# Minibinder variants against Orf6

The target is the Orf6 protein from Bacillota.

Target sequence: MMPNTKIWWEKMIILSGLFYFRIGIVGGYQLATLPKLIEMKQHKAIQNHFNVKGNEYTYYQEDSENYILSLEDTEYRIKFSKNTPLKVVFTEILEPM

Starting binder sequence: MSEEEEKEMKKAILLTELIITFETIYDIWQSMSDYDKKDALIDIYLEIGDTHEDVAEGGSLEEGAEKLIEIIKKAIKVLA

Folding the sequences together gives this model.
Amino acid sequence: MMPNTKIWWEKMIILSGLFYFRIGIVGGYQLATLPKLIEMKQHKAIQNHFNVKGNEYTYYQEDSENYILSLEDTEYRIKFSKNTPLKVVFTEILEPM
Amino acid sequence: MSEEEEKEMKKAILLTELIITFETIYDIWQSMSDYDKKDALIDIYLEIGDTHEDVAEGGSLEEGAEKLIEIIKKAIKVLA
Repeated sequence: MMPNTKIWWEKMIILSGLFYFRIGIVGGYQLATLPKLIEMKQHKAIQNHFNVKGNEYTYYQEDSENYILSLEDTEYRIKFSKNTPLKVVFTEILEPM
Repeated sequence: MSEEEEKEMKKAILLTELIITFETIYDIWQSMSDYDKKDALIDIYLEIGDTHEDVAEGGSLEEGAEKLIEIIKKAIKVLA
């Protein structure tokens, strides 16, 4: 009861090709996407911890664990938790008052 | 194709669409200067990440697809 068996196999080959094509594209995106998702979690963690909006601070990574946060003319050294949920677990004011 | 193979293909497609959606919106976020919109998108990115994790860990593909549609609708409203 399969009068178009050749067409059915051709559809499966096409679907397999589309599947592999998407995997190839996504492979590059997956490697680049994890740092971007971590960046978004970091933004959310900073905003929640300091009760600030995205235009009120800047930050950059100092080393593997430490980040430098600039907020209201004050610089902080901060660390994020390694487990879920990602949050600020350490702060240190860098400059004497 | 077996039912198991079809399910795994649907899962791979959904995970791919989640990643493409994230990357597309991230490129827009990076280029925009409207910080209210940028901040509103942060929660959307977290939803994409959560949905991707749920699907990757064996969550419902149907629910994951519905969440992706809702995420896209939210993103369009933020960007409008």

All structures and binding changes here are computed predictions, and none has been checked by measurement.

## Y26->H and W29->Q

Both mutations fall on the binder's first helix. Y26 lies against target K36, E39 and M40 and hydrogen-bonds to E39, while W29 covers target M40 and H43. Our model estimates that the pair greatly diminishes binding. No reliable pose emerges, perhaps because the smaller, more polar side chains leave M40 exposed. The starting design remains the current lead.

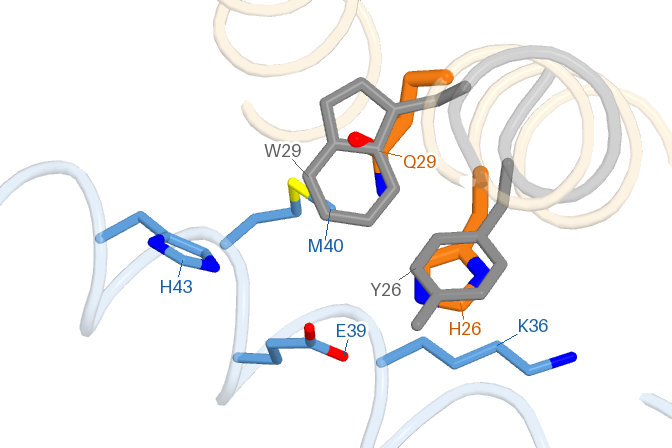
Y26->H and W29->Q overlaid on the earlier pose, with old side chains in gray, new ones in orange and target K36, E39, M40 and H43 in blue. Only one of the repeated predictions is pictured each time, with dashes for its possible hydrogen bonds; a bond that most other predictions lack is treated as absent in the text.

## F22->M

Binder F22, on the first helix, rests against target T33, K36 and L37. F22->M vs. the current lead: stronger predicted binding. The methionine only grazes T33 and L37, and binder E23 stops packing against K36. However, binder I42 reaches target H43, and binder Y45 gains a hydrogen bond to the L37 backbone. A flexible chain in place of the rigid ring may let the second helix settle more closely. This variant becomes the lead.

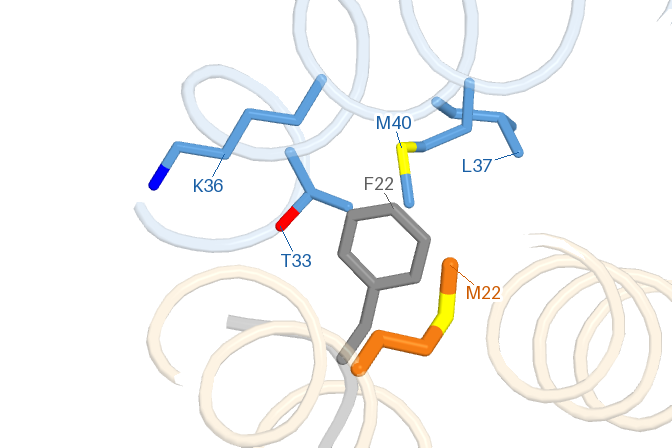
F22->M beside target T33, K36, L37 and M40.

## Y35->Q and D39->K

On the binder's second helix, Y35 lies against the target loop at G54 and N55, and D39 hydrogen-bonds to target Q47 and the G54 backbone. The double mutation is expected to weaken binding sharply. In a shifted pose, the glutamine touches K53 and N55 and bonds to the loop backbone, but the lysine only brushes Q47, and binder I42 loses target H43. Lysine cannot accept hydrogen bonds as aspartate does, which may explain part of the loss. Neither mutation is kept.

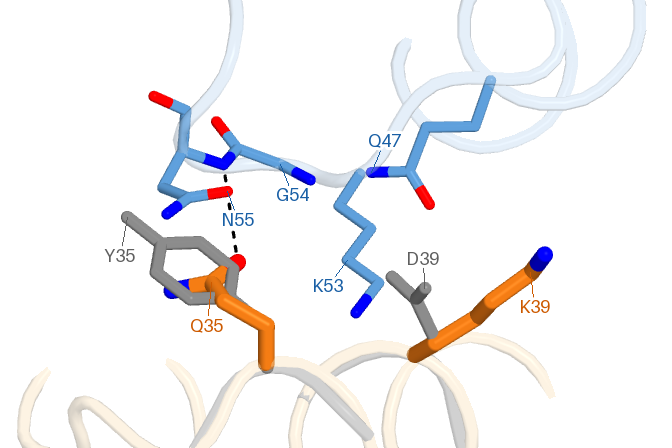
Y35->Q and D39->K near target Q47, K53, G54 and N55, with the old binder overlaid on the new pose.

## W29->Y and D39->P

Binder W29 covers target M40 and H43, and binder D39 bonds to target Q47 and G54. Our model estimates a large drop in binding for this pair. The variant cannot be placed on the target with confidence. Proline removes the carboxylate and tends to disrupt helices, making it a plausible culprit, although the smaller ring at 29 could also contribute. The lead stands.

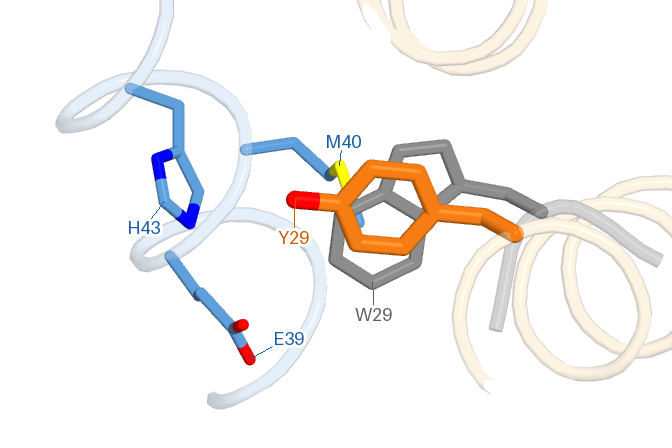
W29->Y near target E39, M40 and H43.

## E23->M and D39->N

Binder E23, on the first helix, touches target Y29, hydrogen-bonds to T33 and forms a salt bridge with K36. Binder D39 holds target Q47 and the G54 backbone. This variant vs. the current lead: far weaker predicted binding. No dependable pose is found. Both mutations remove a negative charge facing a lysine-rich surface, a likely cost that cannot be divided between them. Both acids stay.

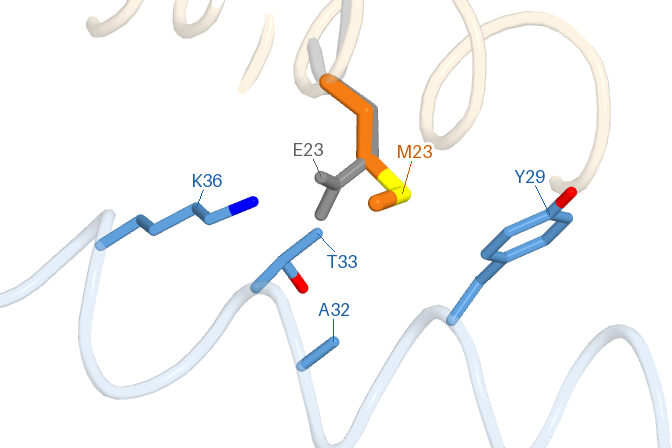
E23->M among target Y29, A32, T33 and K36.

## W29->Y and Y45->L

Binder W29 sits on target M40 and H43. Binder Y45, on the second helix, contacts target K36, L37 and M40 and bonds to the L37 backbone. Together the mutations are expected to weaken binding. The pose moves, with the new tyrosine touching M40 and hydrogen-bonding to H43, and the leucine reaching only M40. Binder M22 and E23 pick up packing on target L37 and K36, while binder T16 and E23 lose target V26 and Y29, respectively. The smaller side chains probably cover the target helix less well, and the variant is dropped.

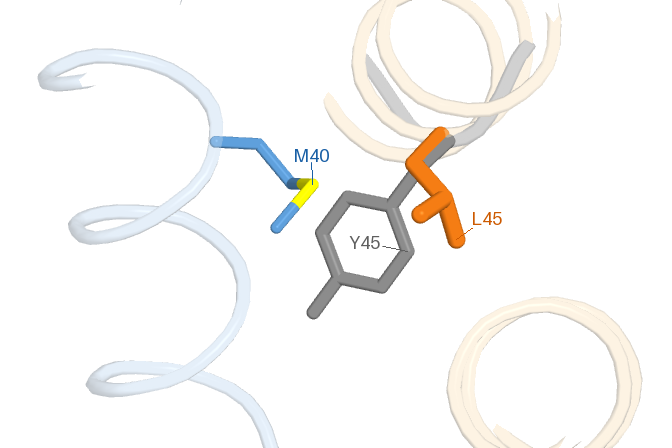
Y45->L beside target M40, with the old binder overlaid on the new pose.

## I42->L

Binder I42, on the second helix, contacts target M40 and H43. Our model estimates that I42->L boosts binding. Leucine keeps those contacts and adds K44, though binder Y45 slips off target K36. Leucine branches farther from the backbone and suits helices better than isoleucine, which may help it reach the hydrocarbon stem of K44. The current lead now carries F22->M and I42->L.

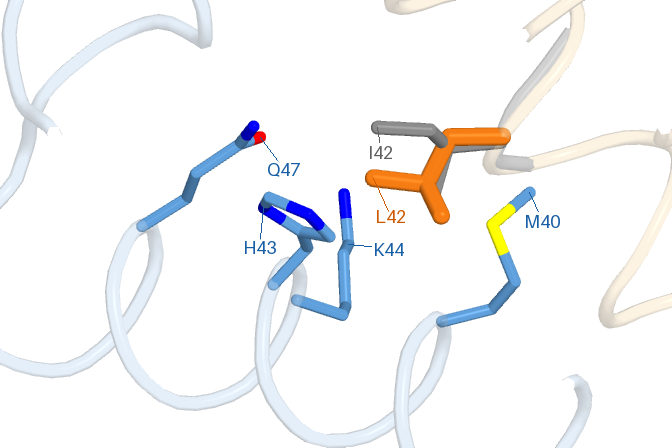
I42->L near target M40, H43, K44 and Q47, with the old binder overlaid on the new pose.

## Y26->T

Binder Y26 spans target K36, E39 and M40 and hydrogen-bonds to E39. Y26->T vs. the current lead: much weaker predicted binding. The model yields no trustworthy pose. Threonine has a hydroxyl but is probably too short to reach E39 or replace the ring's packing. Since this is a single mutation, it shows how much the prediction depends on Y26, which is retained.

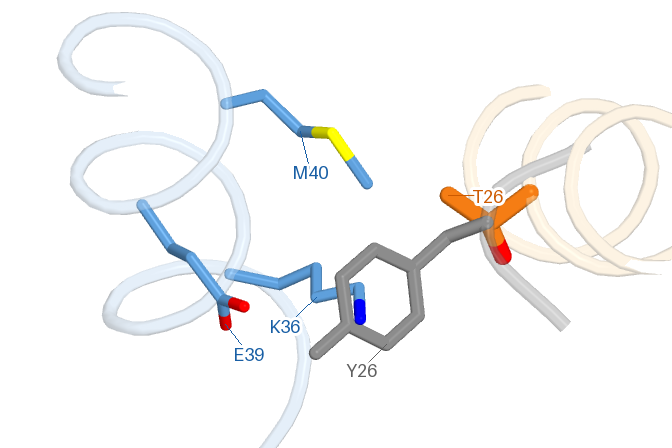
Y26->T facing target K36, E39 and M40.

## E6->K and Y45->L

Binder E6, early in the first helix, has no stable contact with the target. Binder Y45 lies against target L37 and M40 and bonds to the L37 backbone. The pair is expected to weaken binding substantially. K6 makes no stable contact either, and L45 again touches only M40. As the pose shifts, binder E23 regains packing on target K36, but binder Y26 loses its packing on target E39. The missing ring at 45 seems the likelier cause, and neither mutation is adopted.

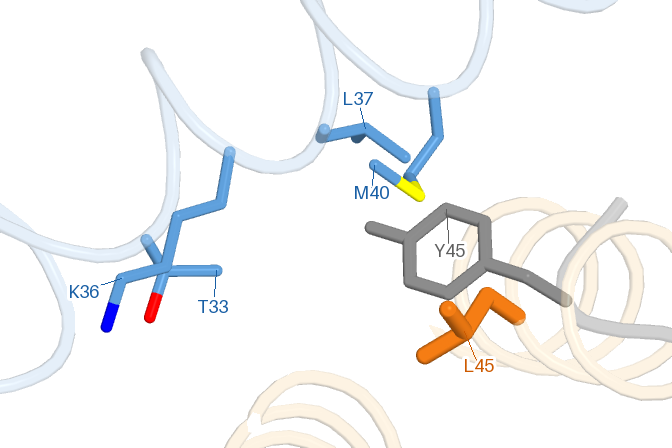
Y45->L near target T33, K36, L37 and M40.

## D36->N

Binder D36, on the second helix, makes only glancing contact with target K53. Our model estimates that D36->N leaves binding essentially unchanged. The asparagine has no lasting target contact, and binder E23 loses its packing on target Y29. Any attraction between this aspartate and K53 appears to count for little. The lead keeps D36.

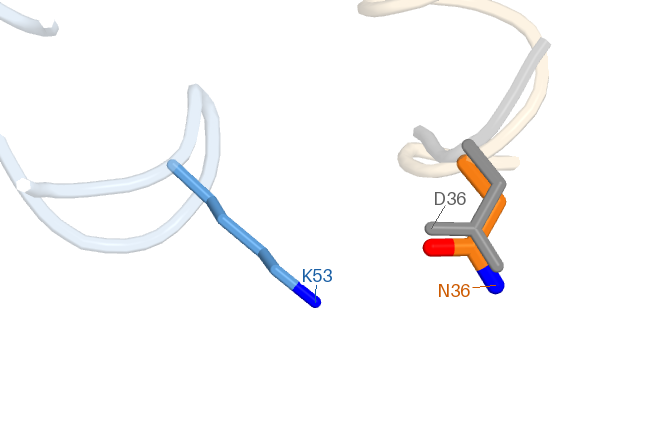
D36->N near target K53.

## L42->V

Binder L42 nestles against target M40, H43 and K44. L42->V vs. the current lead: weaker predicted binding. Valine touches only M40, although binder Y45 recovers target K36. The order of leucine, then isoleucine, then valine suggests that this site rewards hydrophobic bulk held farther from the backbone. Leucine stays.

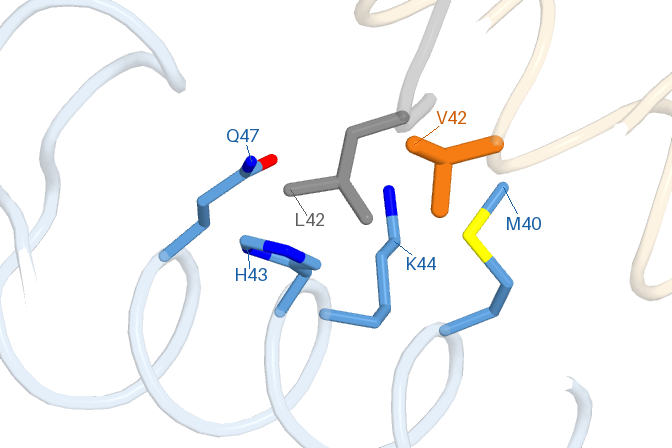
L42->V beside target M40, H43, K44 and Q47.

## W29->A

Binder W29 lays its indole ring across target M40 and H43. W29->A is expected to weaken binding severely. No convincing pose remains. A methyl group presumably leaves bare the surface that the ring covered, and with no other mutation present, the loss belongs to this position. The lead keeps its tryptophan.

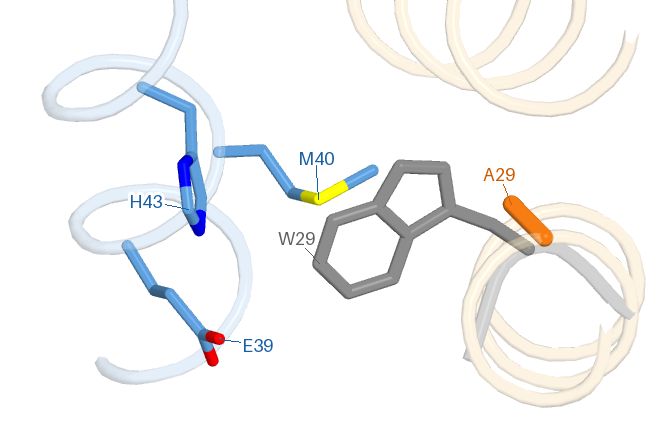
W29->A overlaid on the earlier pose, near target E39, M40 and H43.

## E6->K

Binder E6, which has no consistent target contact, is now mutated alone. Our model estimates that E6->K makes no real difference to binding. The lysine also stays clear of the target. The pose shifts, bringing binder I13 against target I14, binder I69 against target W9 and binder E17 into a hydrogen bond with the target G17 backbone, all without a predicted benefit. This points to Y45->L as the main cost in the earlier E6->K and Y45->L pair. The lead is unchanged.

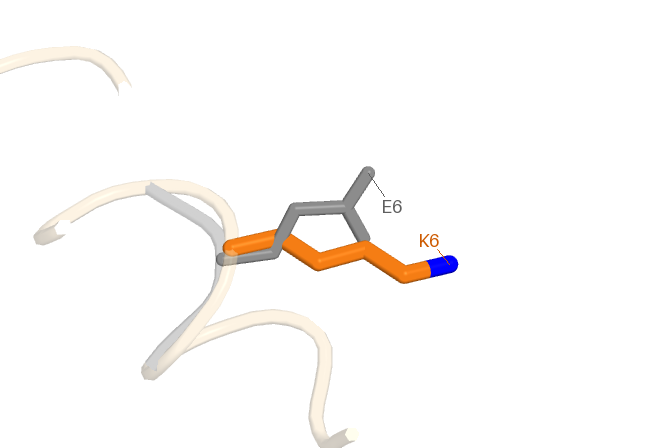
E6->K with the old binder overlaid on the new pose and no target residue close enough to draw.

## Y35->F

Binder Y35 rests on the target loop at G54 and N55. Y35->F vs. the current lead: equivalent in the prediction. Phenylalanine makes the same contacts, so the flat ring appears to do the work and the hydroxyl seems dispensable. Y35 remains in the lead.

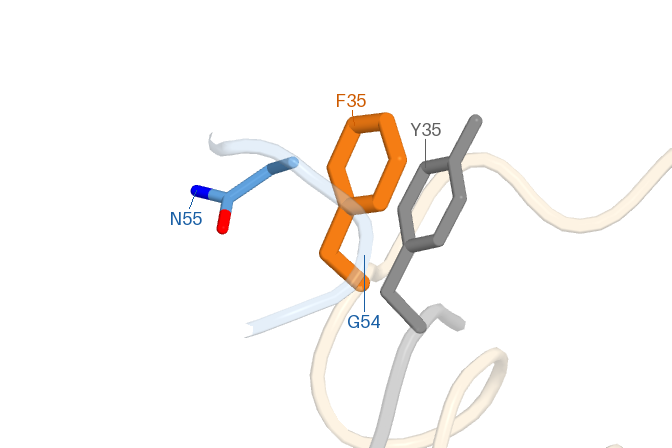
Y35->F against target G54 and N55.

## Y45->F and E66->K

Binder Y45 contacts target L37 and M40 and hydrogen-bonds to the L37 backbone. Binder E66, on the third helix, has no regular target contact. The pair is expected to improve binding. F45 gives up the hydrogen bond but packs against K36, L37 and M40, and binder E23 regains packing on K36. K66 stays off the interface. A nonpolar ring may suit this greasy patch better, though neither mutation is tested alone and an effect of the charge reversal cannot be excluded. Both join the current lead.

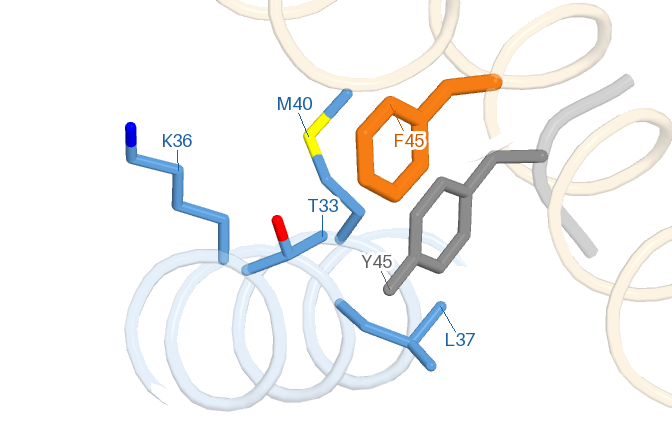
Y45->F among target T33, K36, L37 and M40.

## D39->P and L42->F

On the binder's second helix, D39 bonds to target Q47 and the G54 backbone, and L42 contacts target M40, H43 and K44. Our model estimates that these mutations strongly diminish binding. The variant has no reliable pose. Proline could distort the helix while removing the hydrogen bonds, and phenylalanine could crowd the leucine's site, but the two effects cannot be separated. The lead stands.

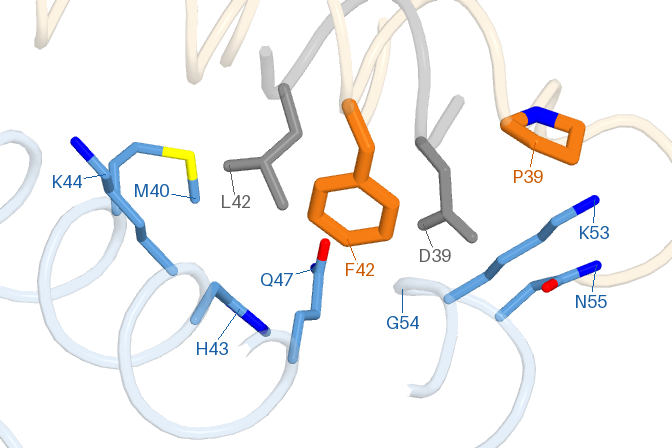
D39->P and L42->F near target M40, H43, K44, Q47 and the K53 to N55 loop.

## K7->R and K77->R

Binder K7 and K77, on the first and third helices, make no persistent contact with the target. This variant vs. the current lead: about equal in predicted binding. Neither arginine engages the target, although binder I20 picks up target Y29. Keeping the same charge away from the interface would be expected to matter little. Both lysines stay.

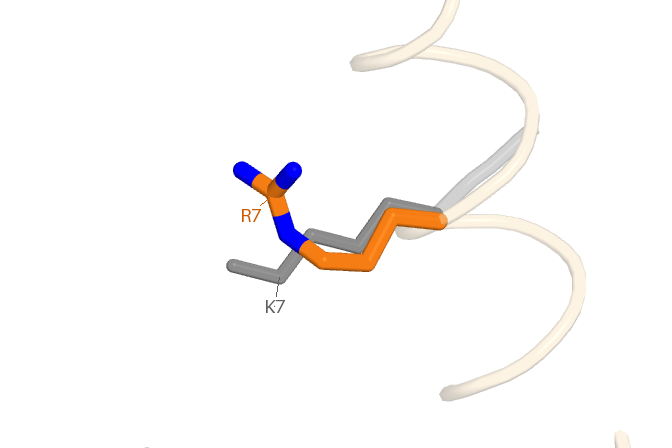
K7->R with the old binder overlaid on the new pose and no target residue within drawing range.

## Y35->L and L42->Q

Binder Y35 lies on target G54 and N55, and binder L42 on target M40, H43 and K44. The combination is expected to weaken binding greatly. L35 touches only N55, while Q42 keeps M40 and hydrogen-bonds to Q47. Binder M22 gains target L37, but binder Y26 loses M40, and binder D39 loses its bonds to Q47 and G54. The glutamine may compete with D39 for Q47, and leucine may fit the loop less well than a ring. Neither mutation is carried forward.

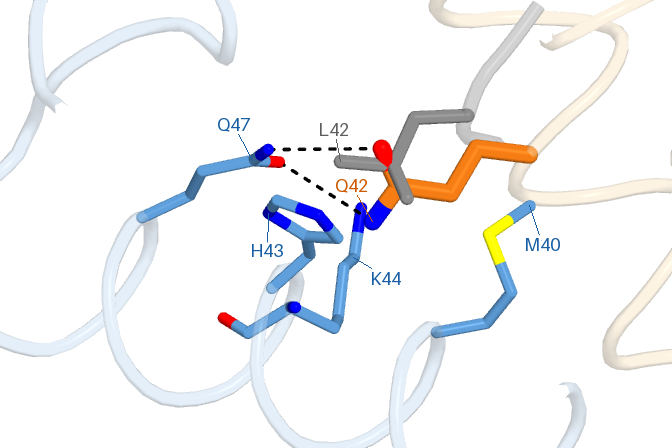
L42->Q near target M40, H43, K44 and Q47.

## What Orf6 wants from a binder

The best design carries F22->M, I42->L, Y45->F and E66->K. It is predicted to bind far better than the starting design, with a confidently modelled interface.

Final binder sequence: MSEEEEKEMKKAILLTELIITMETIYDIWQSMSDYDKKDALLDIFLEIGDTHEDVAEGGSLEEGAKKLIEIIKKAIKVLA

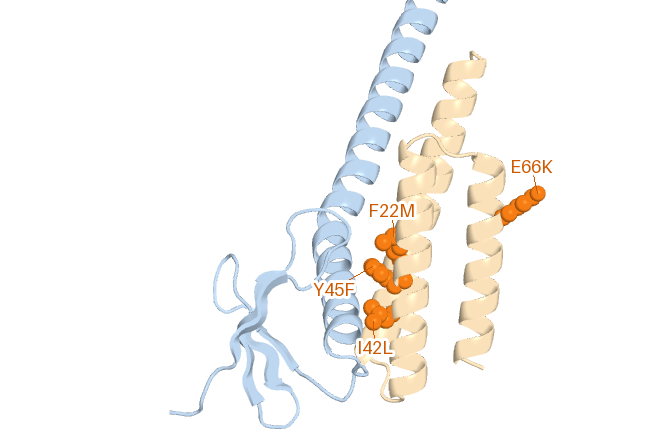
The final complex, with the target in pale blue, the binder in pale orange and side chains that differ from the start as orange spheres.

The predictions favor a hydrophobic cluster around target M40, built from binder Y26, W29, L42, F45 and L46. Large aromatics are favored at 26 and 29, where Y26 also bonds to target E39 and W29 reaches target H43. Position 42 does best with leucine, and 45 with an aromatic ring whose hydroxyl seems unnecessary. At neighboring position 22, methionine is preferred to phenylalanine.

Around this cluster, the predictions favor keeping the binder's acids: E23 for target T33 and K36, and D39 for target Q47 and the G54 backbone. Every variant that replaces either fares much worse, though always alongside another mutation. At binder position 35, tyrosine and phenylalanine serve equally against the target loop. Binder D43 forms a salt bridge with target K44, and binder I19 rests on target Y29 and T33, but these two and L46 are untested.

The predictions argue against small side chains at binder positions 26 and 29, valine at 42, leucine at 45 and, less directly, proline at 39. The mutations tried at peripheral positions 6, 7, 36 and 77 offer no predicted gain.